# Substitutions in a minibinder against acylphosphatase

The target is acylphosphatase.

Target sequence: MSDDERATSDDGRVRAHVHVTGRVQGVFYRASTRDAARERGVDGWVRNLDDGRVEAVFEGPGDAVEAMVEWCETGSPAASVEGVDVASEAPEGITGFEIRR

Starting binder: GKIEIDLDKKGIKLVAKNKEYKFPDGIIIRLKDNKIKVESPSKNLKVKVTPGGKDVIFLNILAEDVDIDAAFDKNGNLLLAPIYYFPQ

In silico complex, binder last:
């Protein structure tokens, strides 16, 4: 945990790179992710992949990023999540949360 | 391009009696009976339909630089403003 999360952040920021599998596209998952992240003060982005998965990056306080990763297991109301793959990355200083191409 | 989706083949029982919506970039959505037809000037049209429980139909439309999420009730009415992810 600590080695993977000790990039140049000096406020305990972490970055999680997430891939979500299941029936997760076309059910407002991207919009729900953006809203959930903004409510929790988490920066990053979310997008649909051509293979049917959703890809997201969450960057922020460790507890908030962990909450977003947990949120991904449920997703939007109509989503049926089958798996969430999480990788830790060094924070990049991204600000704001947006839906990306 | 044109794509017609037969909701019977997807186990979705909600249909409208002849609803038509015109979205930006020349996209037209028609819902009639248990079918959804999507028309676009682009040949690269892709459409995904997902049931949202018993009363909601979710639709994602992909065409050239267009990515739209929409939701309809069982009568074919829009439930909320569509979300356009990539402005033209």
């Amino acid at each position: 945990m600590s080695d993977d999360e000790r990039a140049t952040s000096d406020d305990g920021r972490v970055r999680a790179h997430v891939h979500v599998t299941g029936r997760v596209q076309g059910v407002f998952y991207r919009a729900s992710t953006r809203d959930a992240a903004r409510e929790r003060g988490v920066d990053g982005w979310v997008r649909n992949l051509d293979d049917g998965r959703v890809e997201a990056v969450f960057e922020g306080p460790g507890d908030a990023v962990e909450a977003m990763v947990e949120w991904c297991e449920t997703g939007s109301p109509a989503a049926s999540v089958e798996g969430v793959d999480v990788a830790s990355e060094a924070p990049e200083g991204i600000t704001g949360f947006e839906i990306r191409r | 391009g044109k794509i017609e989706i037969d909701l019977d083949k997807k186990g979705i029982k909600l249909v409208a009696k002849n609803k038509e919506y015109k979205f930006p970039d020349g996209i037209i959505i028609r819902l009639k009976d248990n079918k959804i037809k999507v028309e676009s000037p682009s040949k690269n049209l892709k459409v995904k339909v997902t049931p949202g429980g018993k009363d909601v139909i979710f639709l994602n439309i992909l065409a050239e630089d267009v990515d739209i999420d929409a939701a309809f009730d069982k009568n074919g009415n829009l439930l909320l403003a569509p979300i356009y992810y990539f402005p033209q």

All structures and binding effects described here are computed predictions, not laboratory measurements.

## Trial 1: F58K

The binder's F58, on strand 6, packs against target V27, F28 and A78. Would binding be better or worse after F58K?

Prediction: Worse. No reliable pose emerges, plausibly because a charged lysine suits this nonpolar patch poorly. The starting design stays.

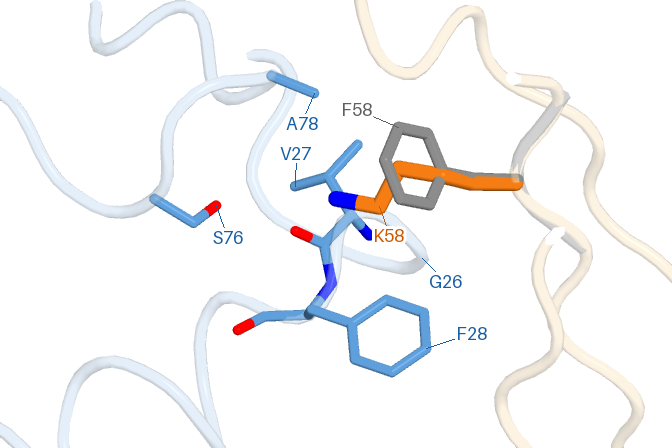
F58K overlaid on the earlier pose near target V27, F28 and A78, with the old side chain gray, the new orange and target residues blue. These views use one predicted model apiece and draw its polar contacts as dashes; the text counts only contacts that most of the models share.

## Trial 2: F58L+L59M+L80R

Binder F58 and L80 (strand 8) both touch target F28, while binder L59 has no steady contact. What do these substitutions do to binding?

Prediction: They impair it. The pose becomes uncertain. Losing a ring or adding charge beside target F28 could be responsible.

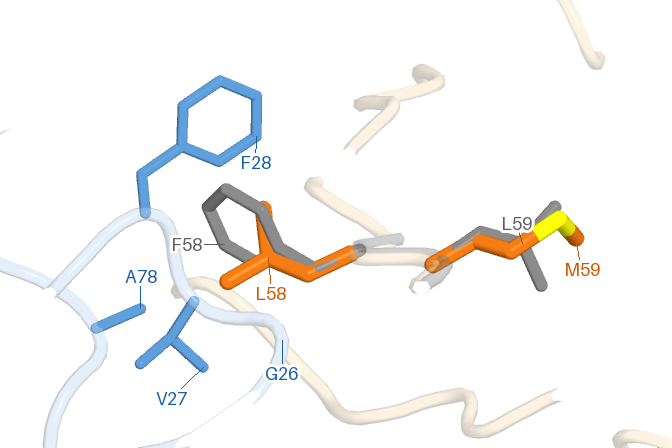
F58L+L59M overlaid on the earlier pose near target V27, F28 and A78.

## Trial 3: N60F+P82A+Y85H

Binder N60, on strand 6, grazes target G26 and R30. On strand 8, P82 makes no steady contact and Y85 rests against target R30 and I99. Is this variant better, worse or tied?

Prediction: Far better, and it becomes the best design so far. Binder F60 packs against target Q25 and G26, A82 meets target F28, and H85 has no steady contact.

The pose shifts: binder A63 and E64 gain backbone hydrogen bonds to target R101, and binder D69 reaches target G26, while binder T50 and I83 leave target V27 and F28. The new packing may help, but no substitution can be credited alone.

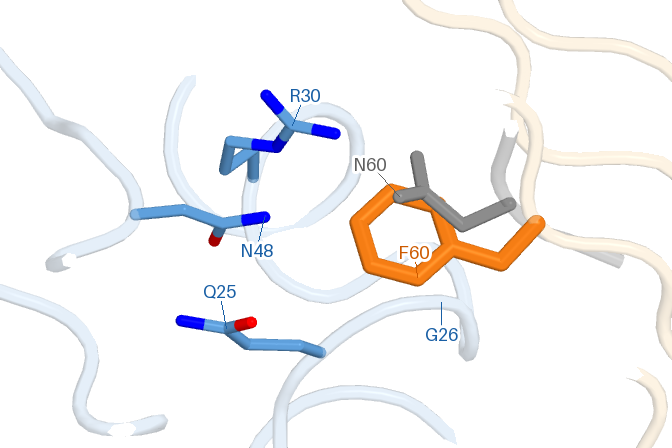
N60F beside target Q25, G26, R30 and N48.

## Trial 4: E64W+A71W+F86P

In the binder's loops, E64 makes a backbone hydrogen bond to target R101, and F86 lies against target I99, R100 and R101. Binder A71, on strand 7, touches target F28. Would changing all three help or hurt?

Prediction: It hurts greatly, leaving no reliable pose. Tryptophan may crowd target F28, or proline may sacrifice the loop's aromatic packing.

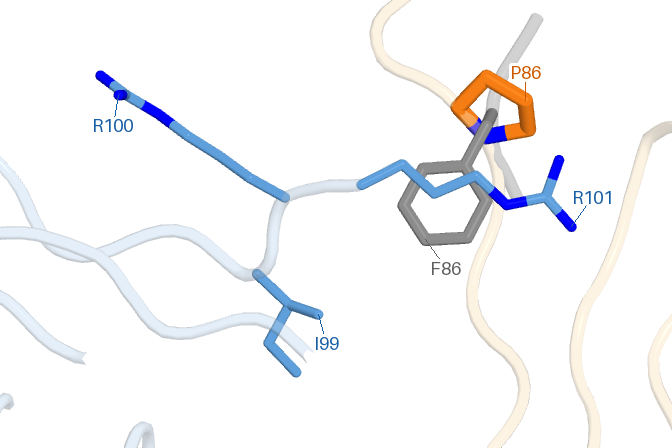
F86P overlaid on the earlier pose near target I99, R100 and R101.

## Trial 5: A70M

Binder A70, on strand 7, only brushes target F28. How does A70M affect binding?

Prediction: It weakens binding. Methionine still hardly reaches that ring. Binder F60 gains packing against target R30, but binder D69 loses contact with target G26 and its hydrogen bond to the target's F28 backbone, which may outweigh the gain.

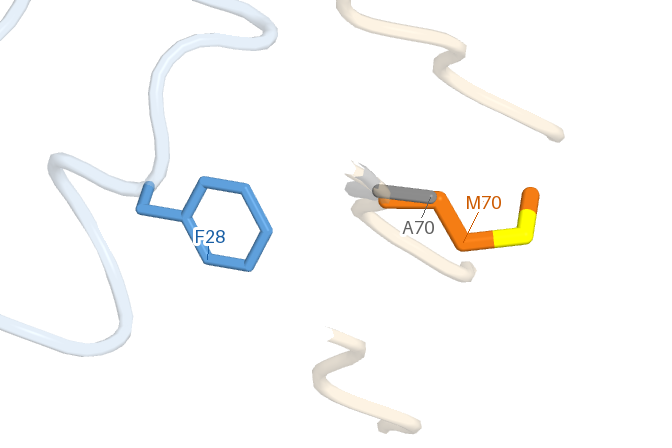
A70M beside target F28.

## Trial 6: L80V

Binder L80 leans on target F28. Which tag fits L80V: better, worse or tie?

Prediction: Worse. Valine keeps the contact, but binder D69 loses its hydrogen bond to the target's F28 backbone. Valine's branching near the backbone may subtly alter the fit.

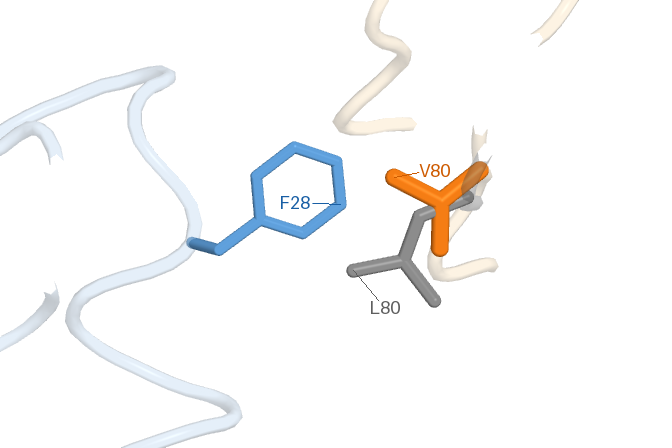
L80V beside target F28.

## Trial 7: V66T

Binder V66, on strand 7, makes glancing contact with target R101. Would the binder bind better or worse after V66T?

Prediction: Better, so T66 joins the best design so far. Threonine is similar in size and more polar, but it too only grazes target R101, so the contacts do not explain the gain.

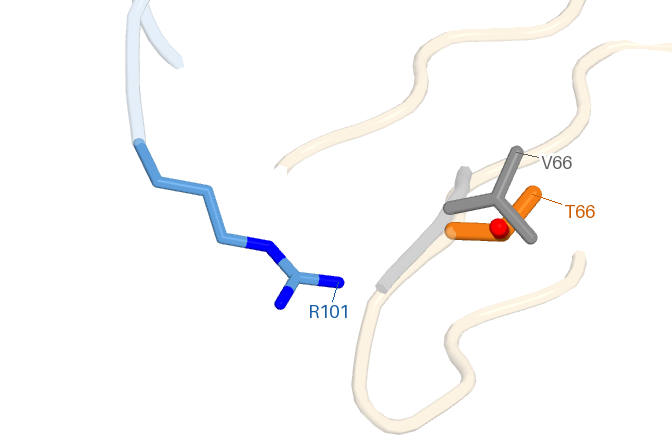
V66T beside target R101.

## Trial 8: L62K

Binder L62, on strand 6, has no consistent target contact. What does L62K do to binding?

Prediction: It impairs binding severely. The lysine lies against target R101, where the two positive charges probably repel. Binder F60 loses target Q25, and binder D69 loses target G26 and its bond to the F28 backbone.

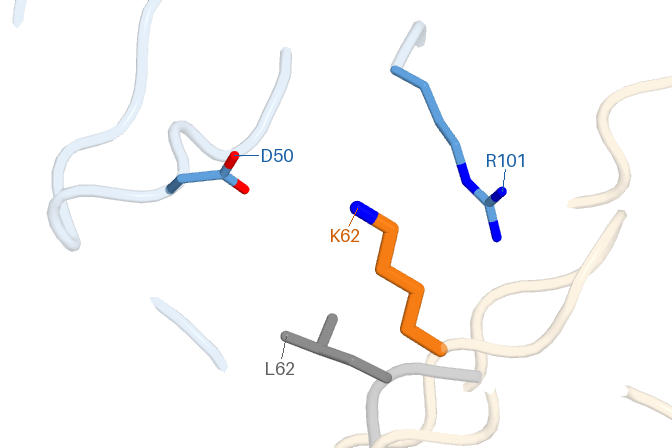
L62K beside target D50 and R101.

## Trial 9: L80A

Binder L80 still sits against target F28. Does L80A come out better, worse or tied?

Prediction: About tied, and leucine stays. Alanine also reaches the ring, so a large side chain seems unnecessary. Valine's earlier setback may reflect shape more than size, although that trial preceded V66T.

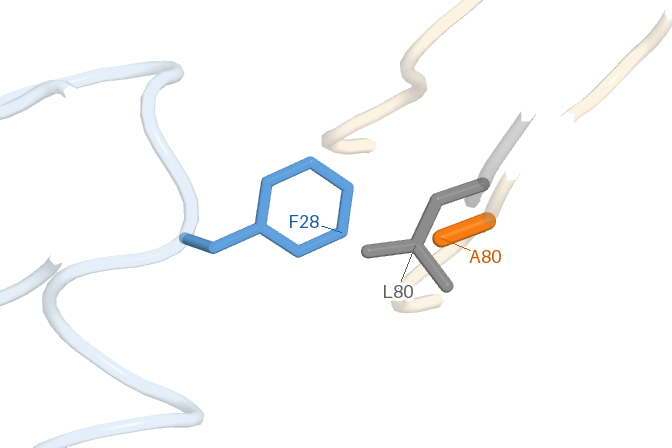
L80A beside target F28.

## Trial 10: N18G+F58N+D65A

Binder F58 covers target F28 and A78. In the binder's loops, N18 has no steady contact and D65 skims target R101. Would this variant bind better or worse?

Prediction: Far worse, with no dependable pose. A polar residue at 58 is a likely cause, consistent with F58K, though the other substitutions may contribute.

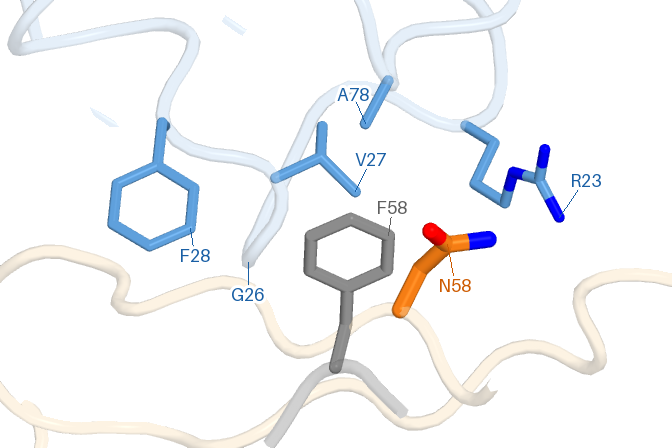
F58N overlaid on the earlier pose near target V27, F28 and A78.

## Trial 11: D67W

Binder D67, on strand 7, forms salt bridges with target R30 and R101. What effect does D67W have on binding?

Prediction: It weakens binding sharply, and the binder cannot be placed with confidence. Bulky, neutral tryptophan cannot form those bridges, suggesting that negative charge matters between these arginines.

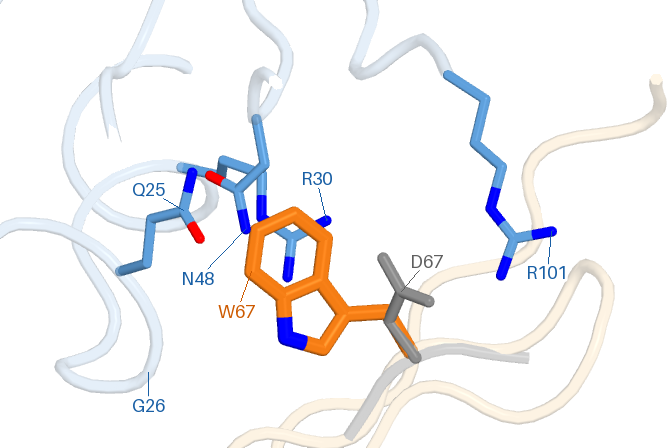
D67W overlaid on the earlier pose near target R30, N48 and R101.

## Trial 12: E64Q+D65N+D67L

Binder E64 makes a backbone hydrogen bond to target R101, D65 brushes the same arginine, and D67 bridges it and target R30. Is replacing these acids better, worse or a tie?

Prediction: Far worse. No convincing pose remains, probably because the neutral replacements no longer complement the positive target surface.

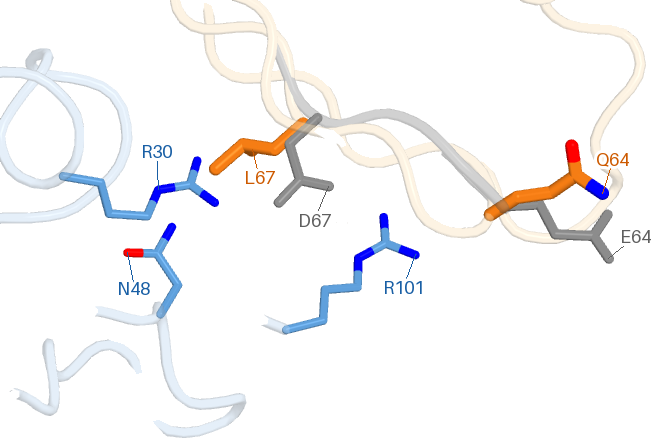
E64Q+D67L overlaid on the earlier pose near target R30, N48 and R101.

## Trial 13: D67Y+D69L+F86Y

Binder D67 pairs with target R30 and R101. Its strand neighbor D69 also pairs with R30, touches target G26 and F28, and bonds to the latter's backbone. Binder F86 covers target I99 through R101. Would these substitutions improve or worsen binding?

Prediction: They worsen it greatly, leaving the pose unresolved. Losing both acids seems the likeliest cause, and F86Y cannot be judged separately.

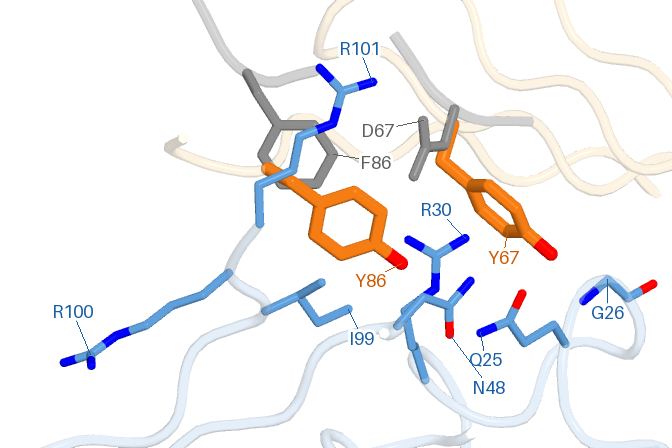
D67Y+F86Y overlaid on the earlier pose near target R30, I99, R100 and R101.

## Trial 14: A82M

Binder A82 nestles against target F28. What does A82M do to binding?

Prediction: It impairs binding. Methionine reaches target A31 as well as F28, but binder F60 loses target Q25, and binder D69 loses target G26 and the backbone hydrogen bond. The longer side chain may nudge the partners apart.

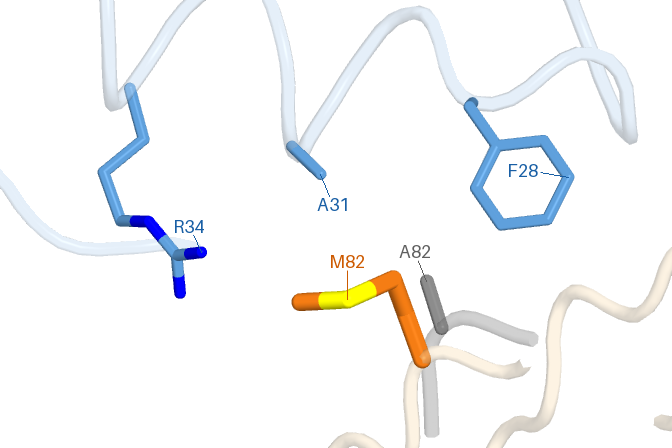
A82M beside target F28, A31 and R34.

## Trial 15: D65N+D69S+A71Y

Binder D65 skims target R101, binder D69 engages target G26, F28 and R30, and binder A71 touches target F28. Which tag applies: better, worse or tie?

Prediction: Worse by a wide margin, with no trustworthy pose. A lost salt bridge, crowding by tyrosine, or both could explain it.

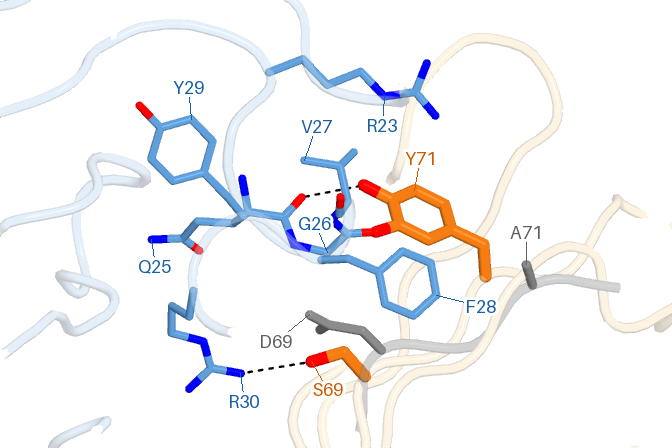
D69S+A71Y near target G26, F28 and R30.

## Trial 16: P51L+E64G+A71E

Binder P51, on strand 5, grazes target R23. Binder E64 and A71 contact target R101 and F28, respectively. Would this variant bind better or worse?

Prediction: Far worse. Binder L51 has no steady contact, and G64 keeps the backbone hydrogen bond to target R101 while binder A63 loses its own. Binder E71 lies against target F28, plausibly a poor place for a charge, though its effect is not isolated.

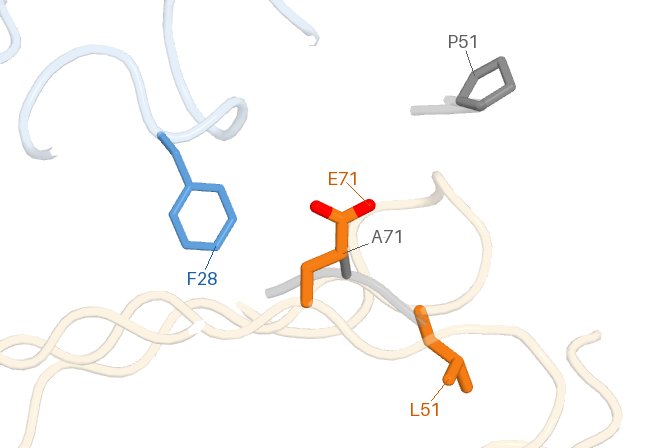
P51L+A71E with target F28.

## What this target wants from a binder

The overall best design carries N60F+V66T+P82A+Y85H. It has a confidently modelled interface and is predicted to bind far better than the start.

Final binder: GKIEIDLDKKGIKLVAKNKEYKFPDGIIIRLKDNKIKVESPSKNLKVKVTPGGKDVIFLFILAEDTDIDAAFDKNGNLLLAAIYHFPQ

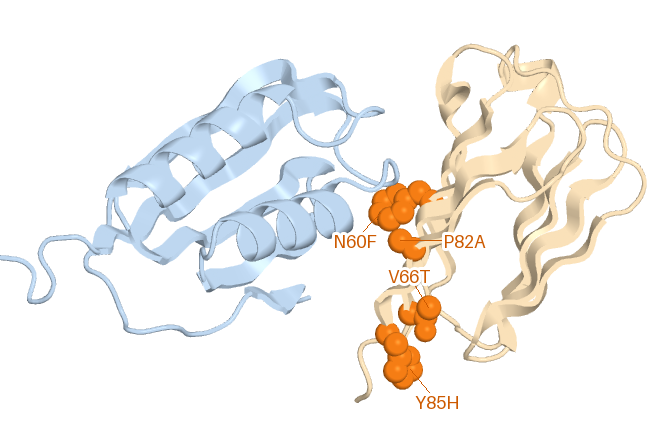
The final complex, with the target pale blue, the binder pale orange and side chains changed from the start as orange spheres.

The predictions favor a close, nonpolar fit around target F28, with an aromatic ring at binder position 58, small residues at 71 and 82, and leucine or alanine at 80. Binder F60 extends the packing to target Q25 and G26. Binder Y84 lies against target R30, A31 and I99 and hydrogen bonds to the A31 backbone, while binder F86 covers target I99 through R101.

They also favor acids facing the target's arginines. Binder D67 pairs with target R30 and R101, and binder D69 with target R30 while bonding to the F28 backbone. Binder A63 and E64 add backbone hydrogen bonds to target R101.

The predictions argue against removing D67 or D69, placing positive charge near target R101, or putting charge or extra bulk around target F28. Even a substitution that adds a contact can lower predicted binding when existing contacts are lost along the way.